Client: Which surface does this minibinder cover on its target, an ASCH domain-containing protein from Bacillota?

Consultant: It spans helices, strands and loops, on a patch that mixes hydrophobic and acidic side chains. Every structure and binding effect discussed here is inferred by computation, not observed.

Client: The target sequence is MRALSLRPDYAWEVLTGEKVFEYRTWPTKHRGDLLICATAKKIEGFISRHAIVVVEVTDCQKLSDGTYAWKLDNIRCIKPFPVKGQQRLFNVDDSLIEYPCEQDIIVIDGEEYVTDQFFDQYYEALVD

The starting binder, our current lead, is MSPEQRERTLDFIDRHPEIYERFAARMQAKEAARAGDPGARLSDAELLRLFHRFLQLMDRALR

Predicted complex (target, then binder):
Amino acid sequence: MRALSLRPDYAWEVLTGEKVFEYRTWPTKHRGDLLICATAKKIEGFISRHAIVVVEVTDCQKLSDGTYAWKLDNIRCIKPFPVKGQQRLFNVDDSLIEYPCEQDIIVIDGEEYVTDQFFDQYYEALVD
Amino acid sequence: MSPEQRERTLDFIDRHPEIYERFAARMQAKEAARAGDPGARLSDAELLRLFHRFLQLMDRALR
């Protein structure tokens, strides 16, 4: 899968859906699945050095300041796994990507959530 | 967390108190083990912040 490294706090914001655009000084023609990885930078309360979430790149827009906005959509939780990030786009073996299974998901008010055990084991246990 | 995030989280707890109670018990047991002290506890504010983060892990896959 194509992958991109972000600061740990920005990778979290992508996961939560609070960050819908990634800004870069360079464009991409890549569309479809993108593995968002957290860099090695340690930020208190966030996960570093791991793949965090899978998204879809749906567009890349050139802004008036000459930077590019990459539109991110279709957020899918994964089991975070160790990754050594690279500059720009890089590839990660798809076999390393594990999604929550049915036992890791609970439906509350018609919405899908991960269980408290999944949160504790795969996310909270990994925060810096 | 924003006042809006806190209000949504509190509304969720009001609708599903059992989910919050189970979550809080898990986090308190983990804190007591981490500190090596069965009396060590997270504050209500810390629990609410953690519960908000837990709720953010929604599977949002477009299907």

Do the binder mutations R26→T, K30→E and A61→Y together do anything to binding?

Consultant: Yes, they are predicted to weaken it greatly, leaving no reliable pose. In the lead, R26 and K30 on helix 2 form salt bridges with target D116 and D120, while A61 only grazes the target. Losing those pairs and facing D120 with an acid may hurt, but the three effects can't be separated.

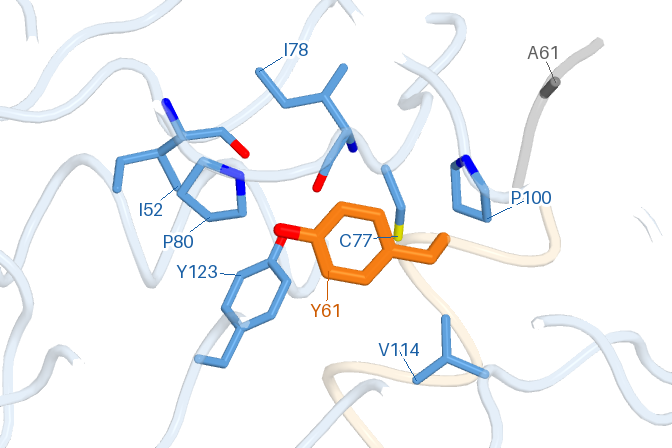
A61→Y overlaid on the earlier pose near target C77, P100 and V114, with the old side chain gray, the new orange and target residues blue. Each close-up shows one of several predicted models, with close polar atoms joined by dashes; the description keeps to bonds found in a majority of the models.

Client: Is the R60→V mutant worse at binding than the current lead?

Consultant: Yes, it is predicted to be worse, with no dependable placement. R60, in the binder's tail, hydrogen-bonds to the backbone of target T16 and lies against I75. Valine's short, nonpolar side chain presumably can't replace that reach.

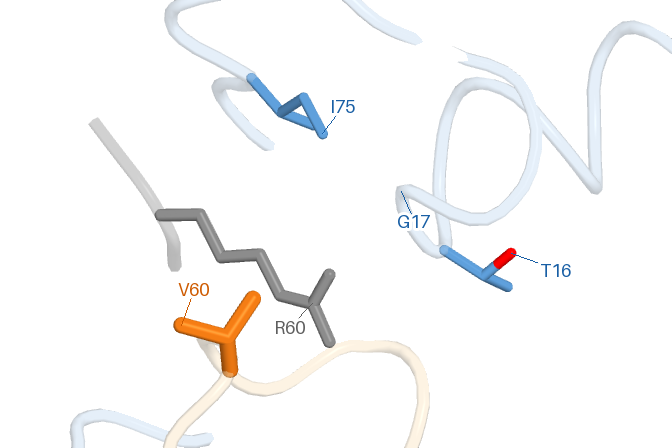
R60→V overlaid on the earlier pose beside target T16, G17 and I75.

Client: Do R53→K, A61→V and L62→R undermine what the current lead does well?

Consultant: No, the prediction is that they build on it, and this mutant becomes the lead. On helix 3, K53 keeps arginine's contacts with target W12, F119 and G45, and adds a salt bridge to E124. V61 now rests against target N74 and R76, while R62 trades contacts with D73 and N74 for a salt bridge to E112. This comparison can't apportion the credit.

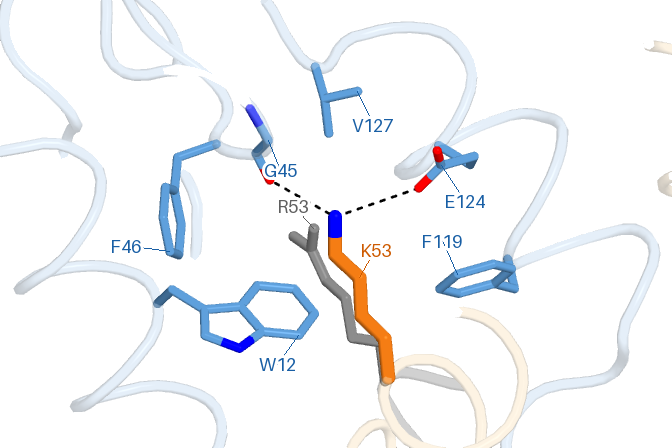
R53→K among target W12, G45, F119 and E124.

Client: Does D59→A improve recognition of the target?

Consultant: Yes, predicted recognition improves greatly, so we carry it forward. The tail's D59 sits close to target E112, acid against acid. Alanine keeps the backbone hydrogen bond to E112, adds one to C77 and touches I105. Binder V61 gains a backbone bond to target I75, though R60 loses its bonds to L15 and T16. Removing the repulsion probably lets the tail settle.

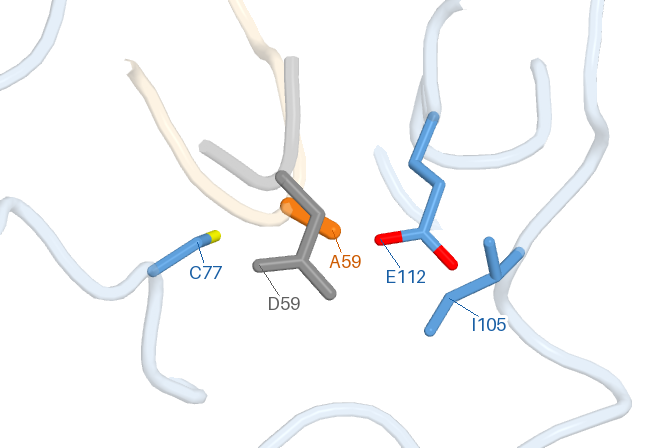
D59→A beside target C77, I105 and E112.

Client: If K53→R were the only difference from the current lead, would binding stay the same?

Consultant: No, it is expected to fall sharply. Restoring arginine preserves the contacts with target W12, F119 and G45, but the E124 salt bridge goes, as does binder A59's bond to C77. Both residues are positive, so lysine's geometry seems to matter.

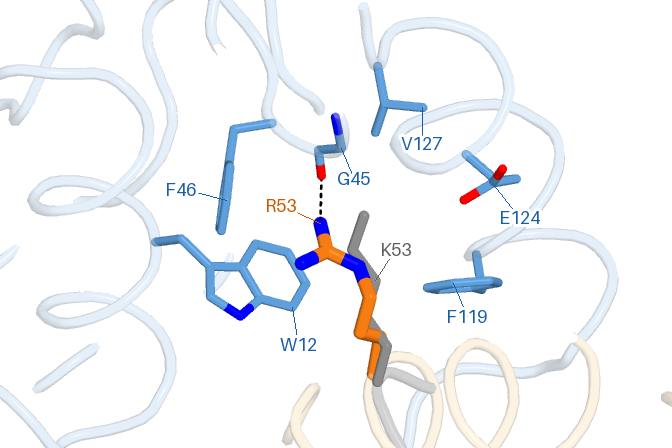
K53→R among target W12, G45, F119 and E124.

Client: What consequence does F54→H have for binding?

Consultant: Modelled binding becomes much weaker, and no trustworthy pose emerges. F54 on helix 3 presses against target T115, D116 and F119. A smaller, more polar ring probably suits that packing poorly.

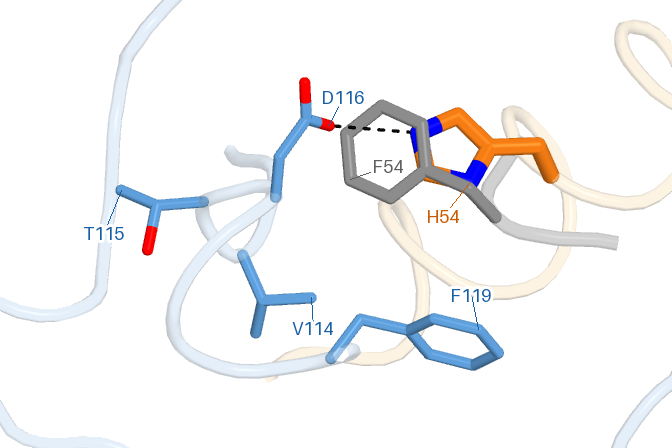
F54→H near target T115, D116 and F119.

Client: Does R60→G do anything to binding at all?

Consultant: Yes, it weakens predicted binding considerably. R60 now leans on target R76, which glycine only brushes, and binder R63 loses contact with D73. Glycine may also leave the tail too flexible.

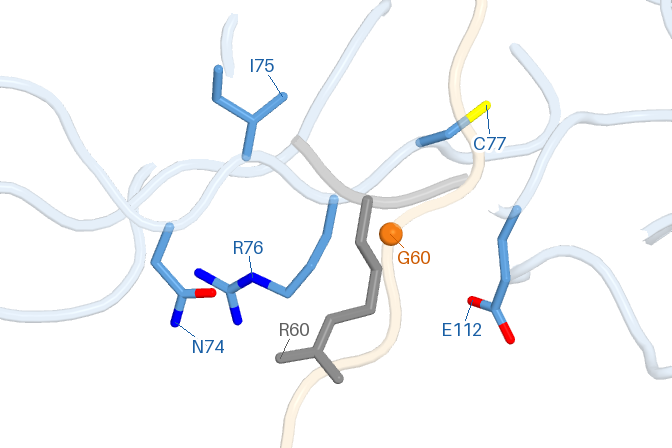
R60→G beside target I75, R76 and C77.

Client: Is the L50→N mutant a worse binder than the current lead?

Consultant: Yes, far worse in the prediction. Either residue at this helix 3 position scarcely meets target F119 and E124. Yet binder K53 loses its E124 salt bridge and M27 its D120 contact, so leucine may help hold the binder's helices in place.

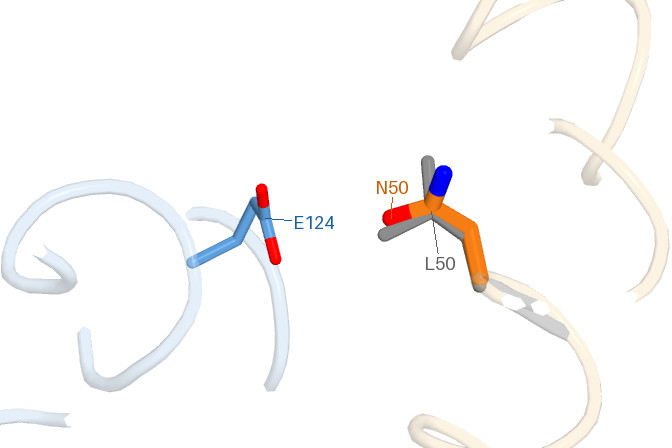
L50→N near target E124.

Client: Does A59→I undermine the current lead's strengths?

Consultant: Yes, severely, according to the prediction. Isoleucine touches more of the target, including P100, Y113 and V114, but the backbone bond to C77 disappears, along with binder V61's bond to I75. Its bulk probably pushes the tail out of position.

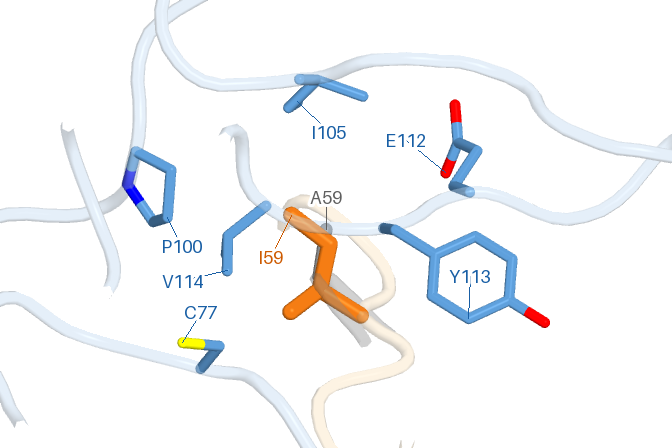
A59→I among target C77, P100, I105 and V114.

Client: Does R26→H confer better recognition?

Consultant: No, computed recognition is much worse. In the current lead, R26 lies along target D116, Q117 and D120, forming salt bridges with both acids. The shorter histidine engages only D120, and binder R22 also loses its bridge to D116.

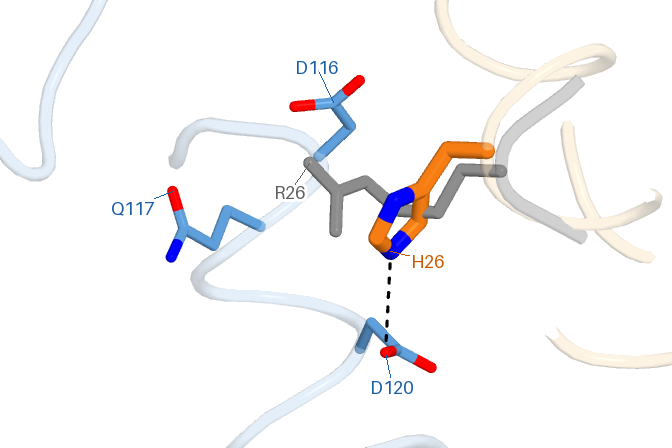
R26→H facing target D116, Q117 and D120.

Client: With R26→N, F54→L and A59→L as the only differences, would binding remain the same?

Consultant: No, a large decrease is predicted. N26 hardly reaches target D116, and L54 exchanges T115 for V114. L59, like isoleucine, gains packing while the tail loses backbone bonds to target C77 and I75. Any of the three could contribute.

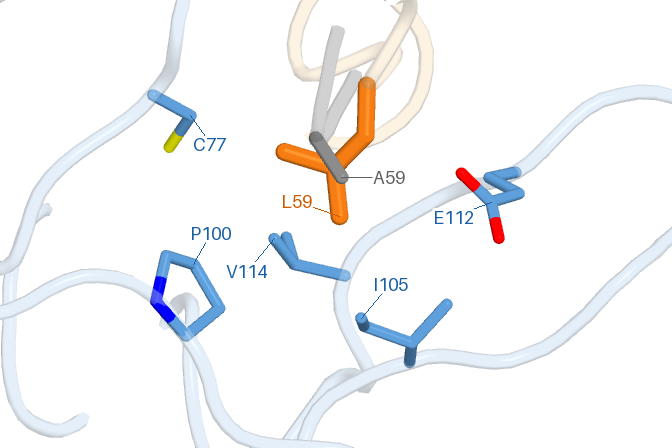
A59→L among target C77, P100, I105 and V114.

Client: What does K53→P do to binding?

Consultant: Predicted binding becomes far weaker, without a credible pose. Proline can't supply lysine's hydrogen bond to target G45 or its bridge to E124, and it may distort helix 3.

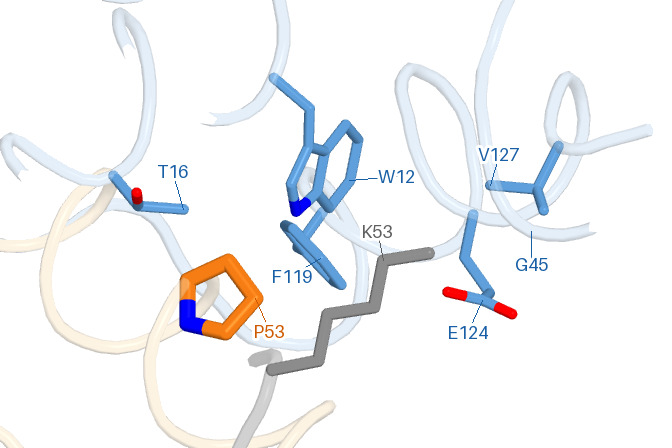
K53→P near target W12, G45, F119 and E124.

Client: Does Q56→E affect binding at all?

Consultant: Yes, it is expected to weaken it greatly. Q56 on helix 3 hydrogen-bonds to target W12 and E18. Glutamate still touches T16, but loses both bonds and brings a negative charge near E18, a likely repulsion. Binder L57 also loses its backbone bond to target V114.

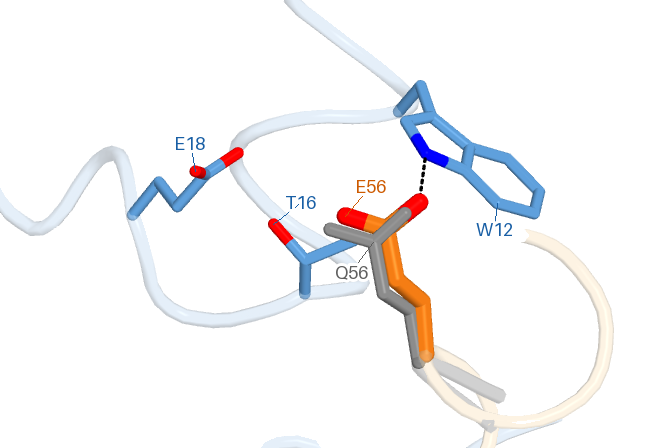
Q56→E beside target W12, T16 and E18.

Client: Does the L55→F mutant bind worse than the current lead?

Consultant: Yes, it is predicted to be much worse. Both side chains rest on target Y113 from helix 3, and only binder R63's contact with D73 is lost. The contacts don't explain so large a drop.

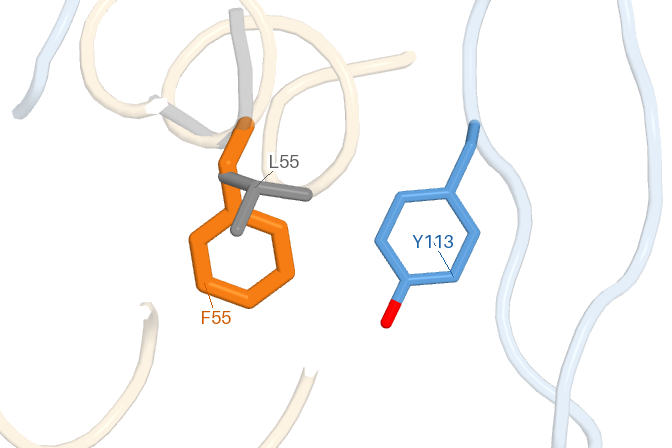
L55→F against target Y113.

Client: Do F12→W, Q56→S and L57→E undermine the current lead?

Consultant: Yes, the computed loss is large, and the pose is uncertain. In the lead, binder F12 on helix 1 touches target I108, Q56 bonds to E18, and L57 nestles among L15, C77, V114, F119 and Y123. Putting a charge in that hydrophobic pocket is a plausible cause, though it isn't isolated.

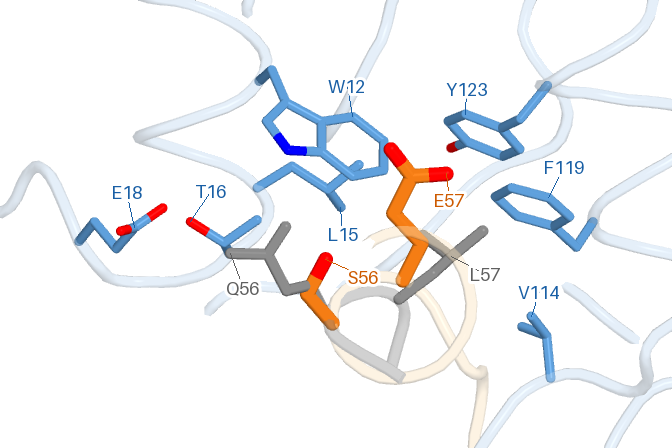
L57→E and Q56→S overlaid on the earlier pose near target L15, E18, V114 and F119.

Client: Does R26→M improve recognition?

Consultant: Yes, predicted recognition improves, making this the current lead. Methionine gives up both salt bridges but still lies along target D116, Q117 and D120. Given histidine's result, a long, flexible side chain appears to matter more here than charge.

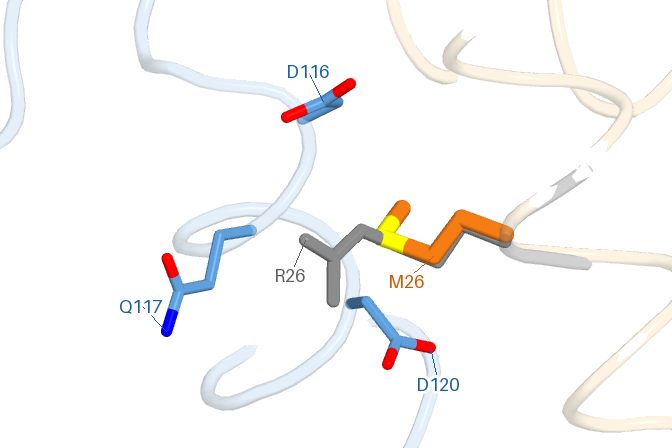
R26→M along target D116, Q117 and D120.

Client: If only F23→L, K53→E and V61→Q differed from the current lead, would binding stay the same?

Consultant: No, it is predicted to drop steeply, with no convincing pose. In the lead, F23 on helix 2 contacts target F119, K53 pairs with E124, and V61 lies on I75. Reversing the charge beside E124 looks unfavorable, but the other mutations may share the blame.

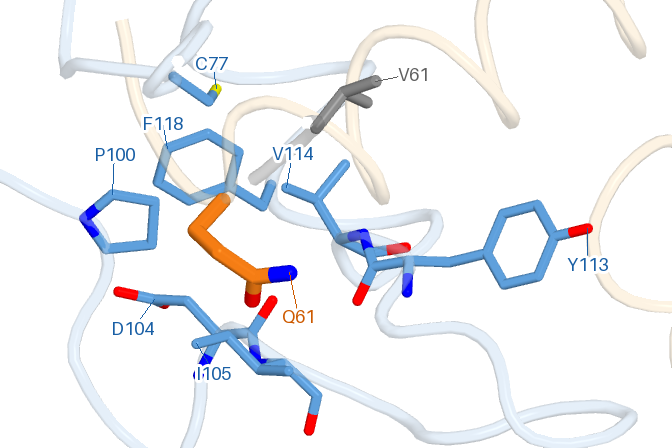
V61→Q overlaid on the earlier pose near target C77, I105 and V114.

Client: What consequence do M26→L, F54→M and R63→L have?

Consultant: Modelled binding becomes much weaker. Of methionine's target contacts, L26 keeps only D116, and M54 loses T115. At the tail's tip, L63 has no lasting contact where arginine engages target G17 and D73. The tail's backbone bonds to C77 and I75 also vanish. No single mutation can be blamed.

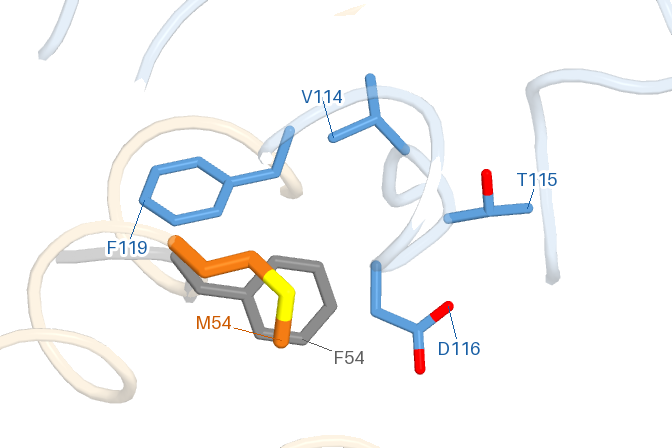
F54→M near target T115, D116 and F119.

Client: Which design comes out best overall?

Consultant: The one carrying R26→M, R53→K, D59→A, A61→V and L62→R. It is predicted to bind far better than the start, with a confidently modelled interface.

Its sequence is MSPEQRERTLDFIDRHPEIYERFAAMMQAKEAARAGDPGARLSDAELLRLFHKFLQLMARVRR

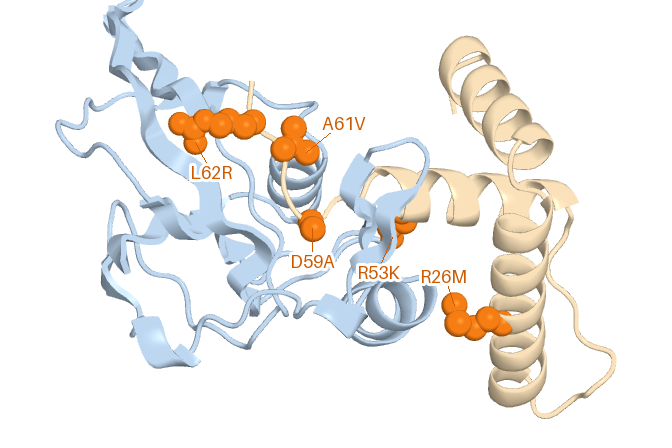
The whole final complex, with the target pale blue, the binder pale orange and side chains that differ from the start as orange spheres.

Client: So what does this target want from a binder?

Consultant: The predictions favor hydrophobic packing around target F119 from binder F23, F54 and L57, with polar partners nearby: lysine at 53 for target E124 and neutral glutamine at 56 for E18. Along target D116 to D120, they favor long, flexible methionine at 26, flanked by the salt bridges of binder R22 and K30. Binder F12, H16 and I19 cover target I108, although their individual value is untested.

In the tail, they favor small, uncharged alanine at 59, which appears to allow backbone bonding to target C77, E112 and I75, and arginine at 60. They disfavor acids at binder 56 and 59, bulk at 59, histidine at 26 or 54, and arginine or proline at 53. Leucine is preferred at 50 and 55, even though neither position makes extensive contact with the target.